Scientist: The starting design is a 64-residue minibinder against RNA 2',3'-cyclic phosphodiesterase from Ideonella. How does it sit?

Target sequence: MPDARLFLALVPDEDTTRAIVAWQRRCTWPEDARIYRRDDLHITLLFLGAVPRATVGDLVPQLNVPAPRLQLELSLTHVETWPRAGVAVLAPTSIPEELQVLHAALATAATQAGFALEPRTYQPHVTVARTRMAAPGAQVDGPLTWRSEGYVLMESNQGYRVIHRYG

Starting design: LEEFLRRYRDNPALVDLLREIYRAFRREGEAAIRRYLQSPDVHAPPEIFFAFQDHAVYLRRERQ

Modelled complex:
């Protein structure tokens, strides 16, 4: 069986989803842009990598960390285009302490579970489109509030699928 | 290289990035892989991250 390609993520609540989709529709995208679907919107917390599928069941409880609260809020304040990645993202100006604590706790739990994590600065973002060009006229008029409950273990396999929900 | 990249032909930005990493790896070896891991380009979205990981395995095999 092929390995599971796993990561931990926040998925948006329904109000957040509607707000992002409405924002995506207000943007003028280049003709070759691929707009991310509502079901693909997420904020990555931590990449885990490829794991044998037989071990996923044992991994699930090892990644259960205390969250400061069930609902996390984040203010998405601007769009960035990352031309080398070929994406446009919604990004915050500042990272809430609750998100920093959650990310650090998950990194610790993943290390204890045997993952070799690469040190890097955590840059939370929401990928909203595949495009190599700036999204002309795409602005965030006032902050777009992200709300999510708990976090999830996701698999990347020709799309994204939730394996387990925490909290 | 071109055979490996063919799997990503629907994402030209990713193909260009992987070619860039290939050239850097030929000059710098493993230091290139570590440097690109610090870049946000390989951490958004998940499919780019996993393509980068597959590429690193490919590069290491080609060197041996």
């Amino acid at each position: 069986m092929p390995d599971a390609r796993l990561f931990l993520a926040l998925v948006p609540d329904e109000d957040t989803t509607r707000a992002i989709v409405a924002w995506q529709r207000r943007c003028t995208w280049p003709e070759d842009a691929r707009i991310y679907r509502r079901d693909d919107l997420h904020i990555t917390l931590l990449f885990l990598g490829a794991v044998p599928r037989a071990t996923v069941g044992d991994l699930v409880p090892q990644l259960n960390v205390p969250a400061p609260r069930l609902q996390l809020e984040l203010s998405l304040t601007h769009v960035e285009t990352w031309p080398r990645a070929g994406v446009a993202v919604l990004a915050p100006t500042s990272i809430p302490e609750e998100l920093q604590v959650l990310h650090a706790a998950l990194a610790t739990a993943a290390t204890q579970a045997g993952f070799a994590l690469e040190p890097r600065t955590y840059q939370p973002h929401v990928t909203v489109a595949r495009t190599r060009m700036a999204a002309p006229g795409a602005q965030v008029d006032g902050p777009l509030t992200w709300r999510s409950e708990g976090y999830v273990l996701m698999e990347s396999n020709q799309g994204y699928r939730v394996i387990h929900r925490y909290g | 290289l071109e055979e490996f990249l063919r799997r990503y032909r629907d994402n030209p930005a990713l193909v260009d990035l992987l070619r860039e990493i290939y050239r850097a790896f030929r000059r710098e070896g493993e230091a290139a892989i570590r440097r690109y891991l610090q870049s946000p380009d390989v951490h958004a979205p998940p499919e780019i991250f996993f393509a980068f990981q597959d590429h690193a395995v490919y590069l290491r095999r080609e060197r041996q």

Colleague: These structures and binding effects are plausible, but all are computed and none is measured. On the binder's second helix, Asp16 and Glu20 form salt bridges with target Arg132 and Arg84. The loop after its third helix lies against target Trp82, Arg84 and Arg120. Its fourth helix carries Pro46, Glu47, Phe49 and Phe50 onto a largely aromatic surface around target Phe7, Tyr36, Phe47 and Tyr160.

Scientist: What happens with Glu20 to Gln and Phe49 to Asn?

Colleague: Predicted affinity decreases sharply. Neutral Gln20 loses the salt bridge to target Arg84. Asn49 still touches target Phe47, but offers it a small polar group in place of an aromatic ring. Either substitution could be responsible.

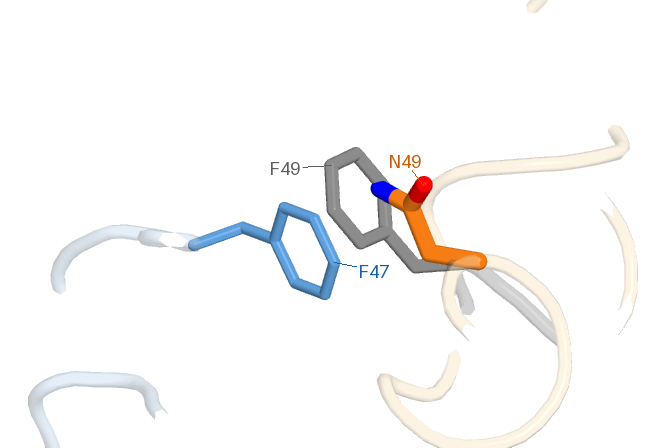
Phe49 to Asn beside target Phe47, with the old side chain gray, the new one orange and target residues blue. Dashes in these pictures mark polar contacts in a single prediction; the description keeps to bonds found in a majority of the models.

Scientist: And Glu47 to Trp with Phe49 to Asn?

Colleague: That candidate ranks far lower, with no reliable placement on the target. Glu47 normally hydrogen-bonds to target Tyr36 and Tyr160 and pairs with Arg130. A bulky, uncharged indole probably cannot take over that role, though the missing Phe49 ring may also matter.

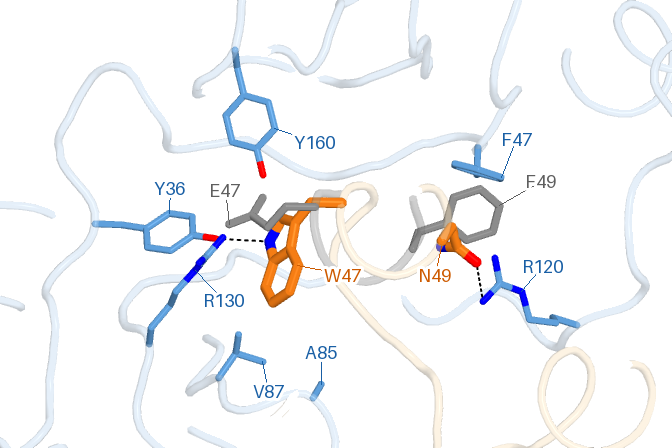
Glu47 to Trp and Phe49 to Asn, with target Tyr36, Phe47, Arg130 and Tyr160.

Scientist: How about Glu20 to Ile and His43 to Tyr?

Colleague: The predicted effect is negative. Ile20 cannot keep the salt bridge to target Arg84. In the loop, Tyr43 lies against target Phe47 and Arg120 but lacks the histidine's hydrogen bond to Arg120. The added packing apparently falls short of replacing those polar contacts.

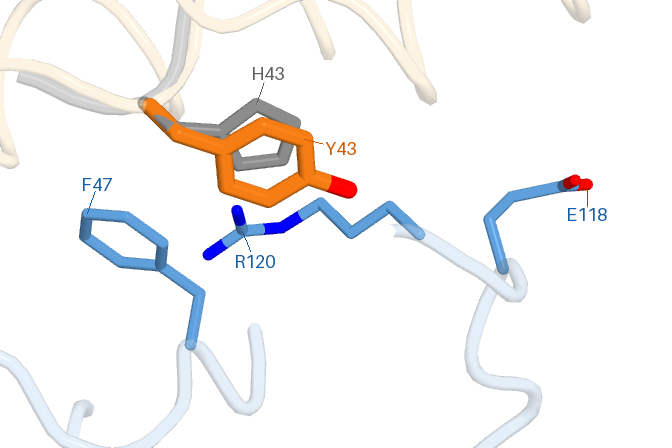
His43 to Tyr, near target Phe47, Glu118 and Arg120.

Scientist: What about Gln38 to Asn and Phe50 to Ile?

Colleague: They are expected to hurt badly, and the binder's position becomes uncertain. Gln38, on the third helix, only grazes the target, whereas Phe50 rests against target Arg5, Leu6, Gly49 and Ser156. I suspect branched isoleucine fits poorly where a flat ring lies.

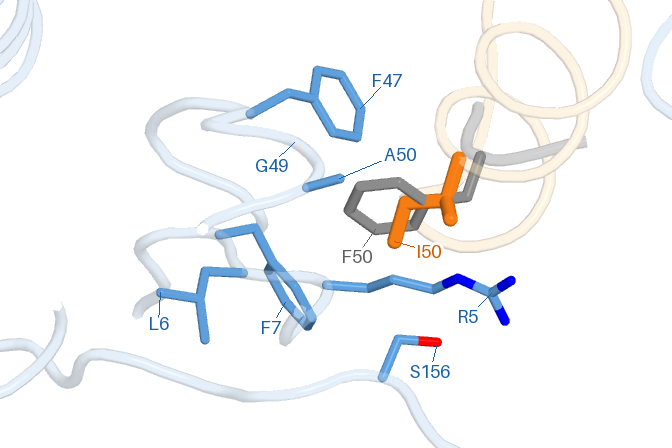
Phe50 to Ile, among target Arg5, Leu6, Gly49 and Ser156.

Scientist: Suppose we take Asn11 to Glu and Asp54 to Glu.

Colleague: The candidate ranks much lower, without a dependable binding arrangement. Loop residue Asn11 only brushes target Arg130, and Asp54, on the fourth helix, pairs with target Arg5. Glutamate could suit either arginine, so the contacts leave this unexplained.

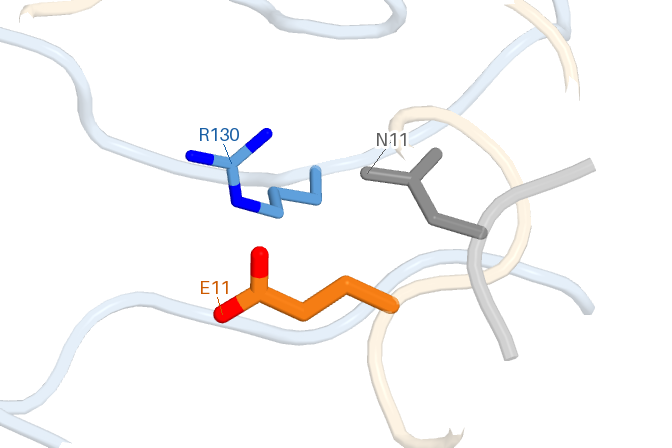
Asn11 to Glu, beside target Arg130.

Scientist: What do Tyr36 to Trp and Phe49 to Ser do?

Colleague: Predicted affinity decreases steeply. The binder's Trp36, on the third helix, leans on target Arg84, which the tyrosine hardly reaches. Ser49 still meets target Phe47, but binder Pro46 loses that contact, as it does with Gln20 and Asn49. The Phe49 ring may support the surrounding packing.

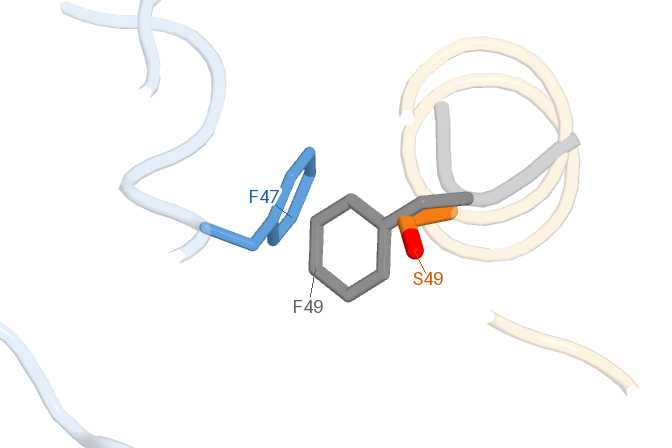
Phe49 to Ser, next to target Phe47.

Scientist: And Asp16 to Glu with Phe50 to Glu?

Colleague: The predicted effect is strongly negative, and no convincing complex emerges. Position 16 keeps its charge, though the longer chain might pair differently with target Arg132. The likelier problem is putting a carboxylate where the Phe50 ring covers target Leu6 and Gly49.

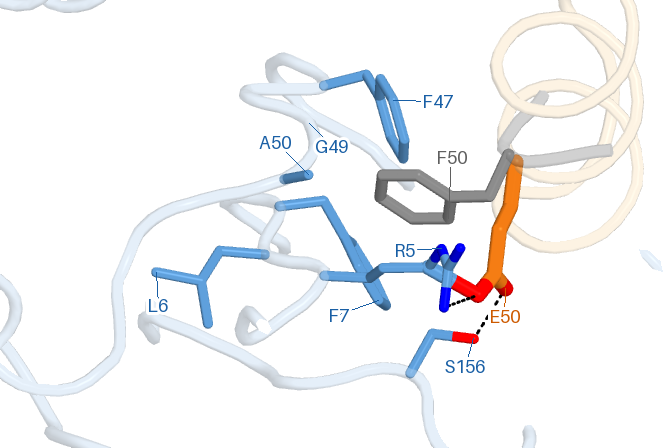
Phe50 to Glu, with target Arg5, Leu6, Gly49 and Ser156.

Scientist: What about Leu37 to Tyr and Pro40 to Lys?

Colleague: This candidate ranks higher and becomes the current lead. Like the leucine, Tyr37 touches target Glu118 from the third helix, and it adds hydrogen bonds to that residue's backbone and to Arg120. Lys40 keeps the loop's contact with target Trp82 while its positive tip reaches Glu80. Both plausibly contribute.

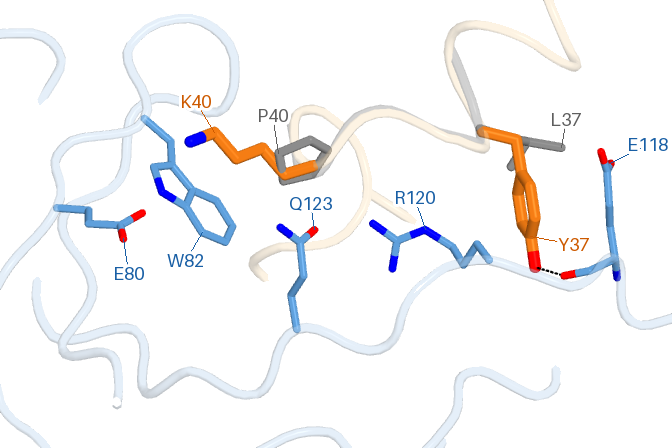
Leu37 to Tyr and Pro40 to Lys, with target Glu80, Trp82, Glu118 and Arg120.

Scientist: From there, how do Gln38 to Trp and Glu47 to Phe fare?

Colleague: They are expected to hurt considerably. In the current lead, Gln38 hydrogen-bonds to target Glu118 and the Pro119 backbone, while Trp38 merely rests against them. The new phenylalanine meets target Val87 and Arg130 but cannot hydrogen-bond to Tyr36 and Tyr160. Nonpolar contact seems a poor exchange here.

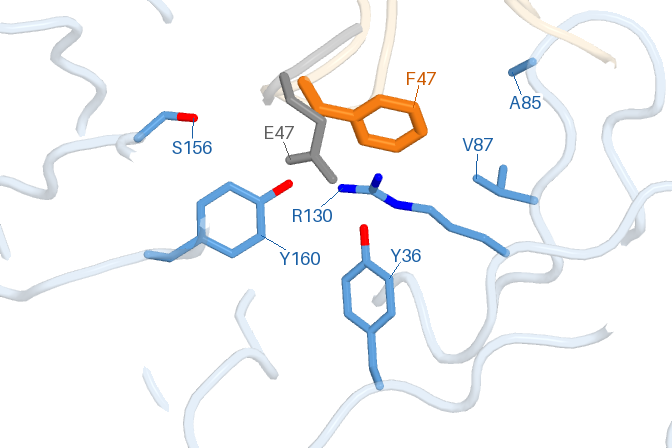
Glu47 to Phe, among target Tyr36, Val87, Arg130 and Tyr160.

Scientist: And Ser39 to Tyr with His43 to Arg?

Colleague: That ranks far below the current lead. The loop's backbone hydrogen bond from position 39 to target Arg120 disappears. Arg43 also gives up the histidine's hydrogen bond and brings a positive charge close to that same arginine, which probably repels it.

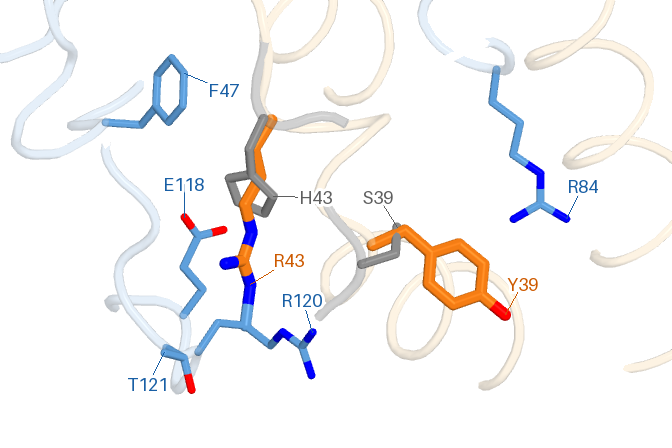
His43 to Arg and Ser39 to Tyr, with target Phe47, Arg84 and Arg120.

Scientist: What follows from Ser39 to Thr and Lys40 to Leu?

Colleague: Predicted affinity decreases markedly. Thr39 loses the backbone bond to target Arg120, and Leu40 leaves target Glu80 and Trp82 for Arg84. Binder Asp41 picks up a salt bridge with target Arg120, suggesting that the loop settles differently and less favorably.

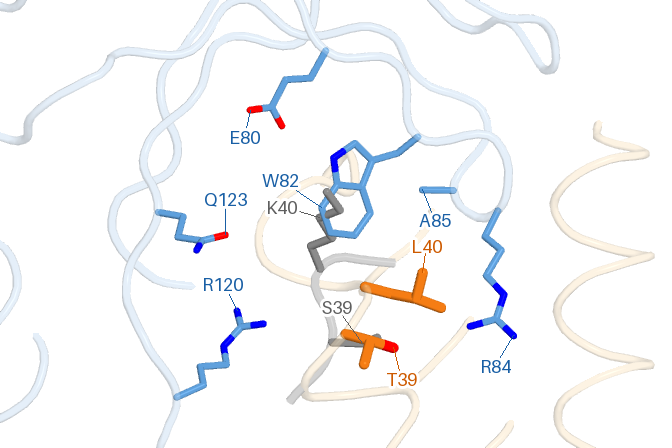
Lys40 to Leu and Ser39 to Thr, with target Glu80, Trp82, Arg84 and Arg120.

Scientist: How about Glu20 to Tyr and Arg34 to Tyr?

Colleague: The predicted effect is large and negative. Neither tyrosine holds a lasting contact, and the salt bridge from position 20 to target Arg84 goes again. The binder's Arg34, on the third helix, scarcely meets the target, but nearby Tyr37 loses its hold on target Glu118, so the cost may be partly indirect.

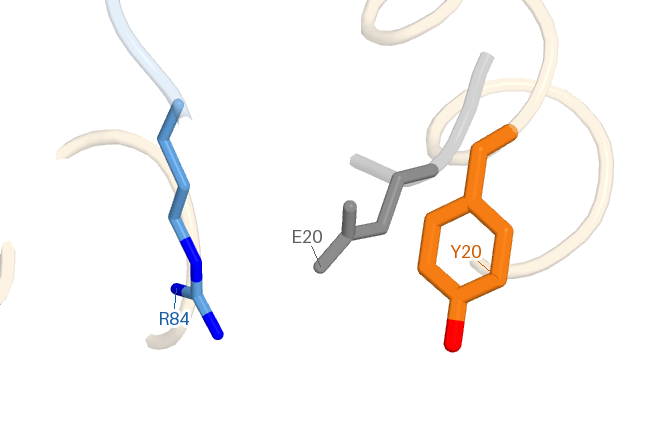
Glu20 to Tyr, beside target Arg84.

Scientist: And Gln38 to Tyr with Phe50 to Thr?

Colleague: The candidate ranks much lower and has no trustworthy docked position. Gln38's hydrogen bonds are at risk, and threonine is probably too small to cover the Phe50 patch. Isoleucine, glutamate and threonine at position 50 all accompany an uncertain complex, although each comes with another substitution.

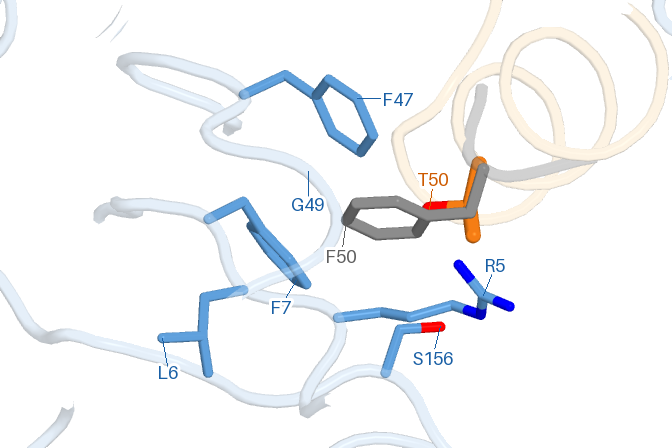
Phe50 to Thr, with target Arg5, Leu6, Phe47, Gly49 and Ser156.

Scientist: What about Tyr37 to Leu and Pro45 to Asp?

Colleague: Predicted affinity increases, making this the current lead. The restored Leu37 touches target Glu118 without the tyrosine's hydrogen bonds. At the loop's end, proline lies against target Tyr36 and Val87, whereas Asp45 hydrogen-bonds to that tyrosine and pairs with Arg130. Binder Asp41 also regains its contacts with target Ala85. Lys40 carries forward, and Tyr37 appears dispensable.

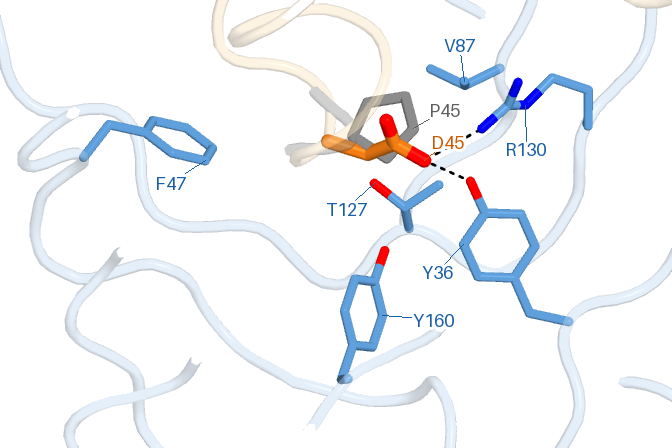
Pro45 to Asp, with target Tyr36, Val87 and Arg130.

Scientist: Then what do Tyr22 to His and Asp45 to Ala do?

Colleague: They are expected to help, and both enter the current lead. Position 22, on the second helix, has no stable target contact either way. Ala45 gives up the aspartate's polar contacts and only skims the surface. Binder Glu47 loses its salt bridge to target Arg130 but recovers its hydrogen bonds to Tyr36 and Tyr160. Perhaps a small, neutral neighbor lets it settle there, though His22 could contribute indirectly.

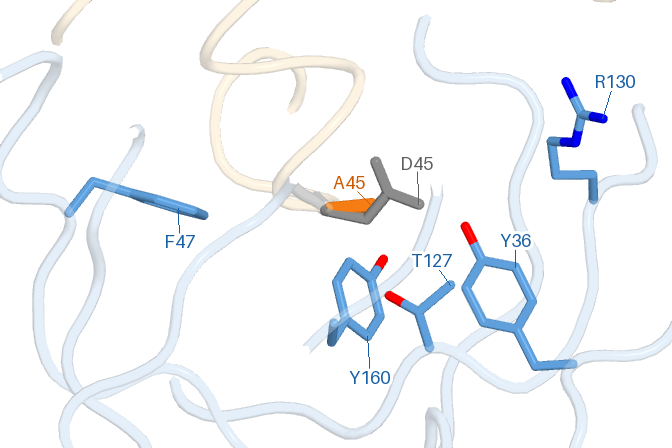
Asp45 to Ala, near target Tyr36, Arg130 and Tyr160.

Scientist: How do Lys40 to Met and Pro46 to Met compare?

Colleague: They rank far lower, leaving the binder's placement unresolved. Lys40 now simply rests on target Trp82, which methionine might also manage. Pro46 nestles among target Phe7, His42, Phe47 and Tyr160, where a longer, flexible chain may fit poorly.

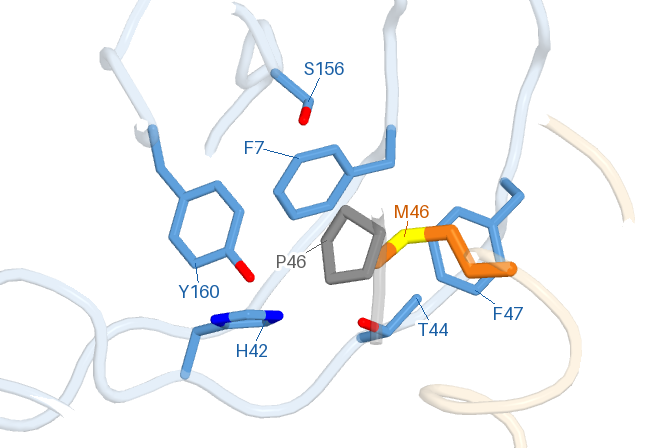
Pro46 to Met, laid onto the earlier design's pose, with target Phe7, His42, Phe47 and Tyr160.

Scientist: And Leu17 to Phe with Pro46 to Gln?

Colleague: The predicted effect is negative. Phe17, on the second helix, makes fuller contact with target Arg84 than leucine does. Gln46 keeps the proline's neighbors and adds hydrogen bonds to target His42, Thr44 and Tyr160, so a longer chain can fit. However, binder Gln38 loses target Glu118 and Asn11 loses Arg130. Proline's rigidity at the start of the helix may be worth more than the new bonds.

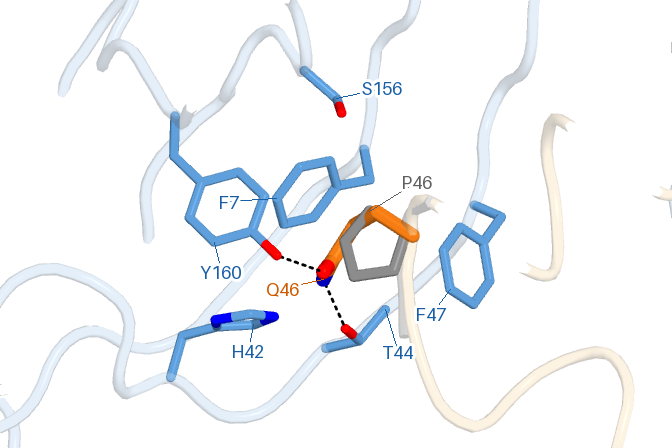
Pro46 to Gln, with target Phe7, His42, Thr44, Phe47 and Tyr160.

Scientist: Which design is best overall?

Colleague: The one carrying Tyr22 to His, Pro40 to Lys and Pro45 to Ala. It ranks far higher than the start, and its interface is predicted with confidence.

Final design: LEEFLRRYRDNPALVDLLREIHRAFRREGEAAIRRYLQSKDVHAAPEIFFAFQDHAVYLRRERQ

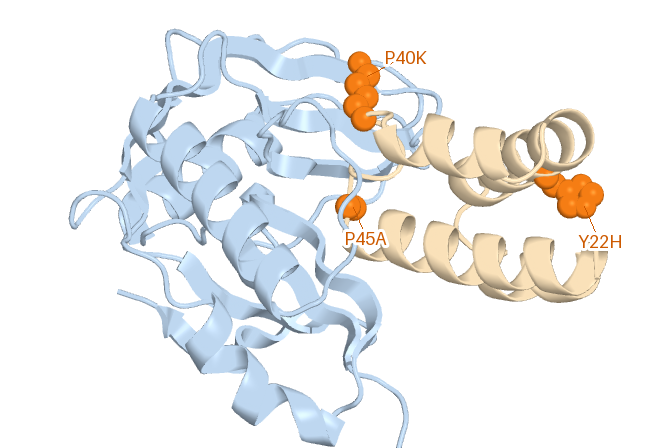
The whole final complex, with the target pale blue, the binder pale orange and side chains that differ from the start as orange spheres.

Scientist: So what does this target want from a binder?

Colleague: Substitutions come in pairs here, so individual preferences are inferences. On the fourth helix, the predictions favor compact Pro46 among the target's aromatic rings, Glu47 accepting hydrogen bonds from target Tyr36 and Tyr160, and phenylalanines at 49 and 50 around target Phe47 and Gly49. They also favor acidic Asp16, Glu20, Asp41 and Asp54 facing target Arg132, Arg84 and Arg5.

In and around the loop, the preferred choices are Gln38 hydrogen-bonding to target Glu118, small Ser39, Lys40 across target Trp82, His43 hydrogen-bonding to target Arg120, and a small, neutral residue at 45. The predictions argue against shrinking either phenylalanine, putting an aromatic ring at 47, removing the charge at 20 or placing a positive charge beside target Arg120. Extra hydrogen bonds are no guarantee of higher predicted affinity, especially when established contacts are lost along the way.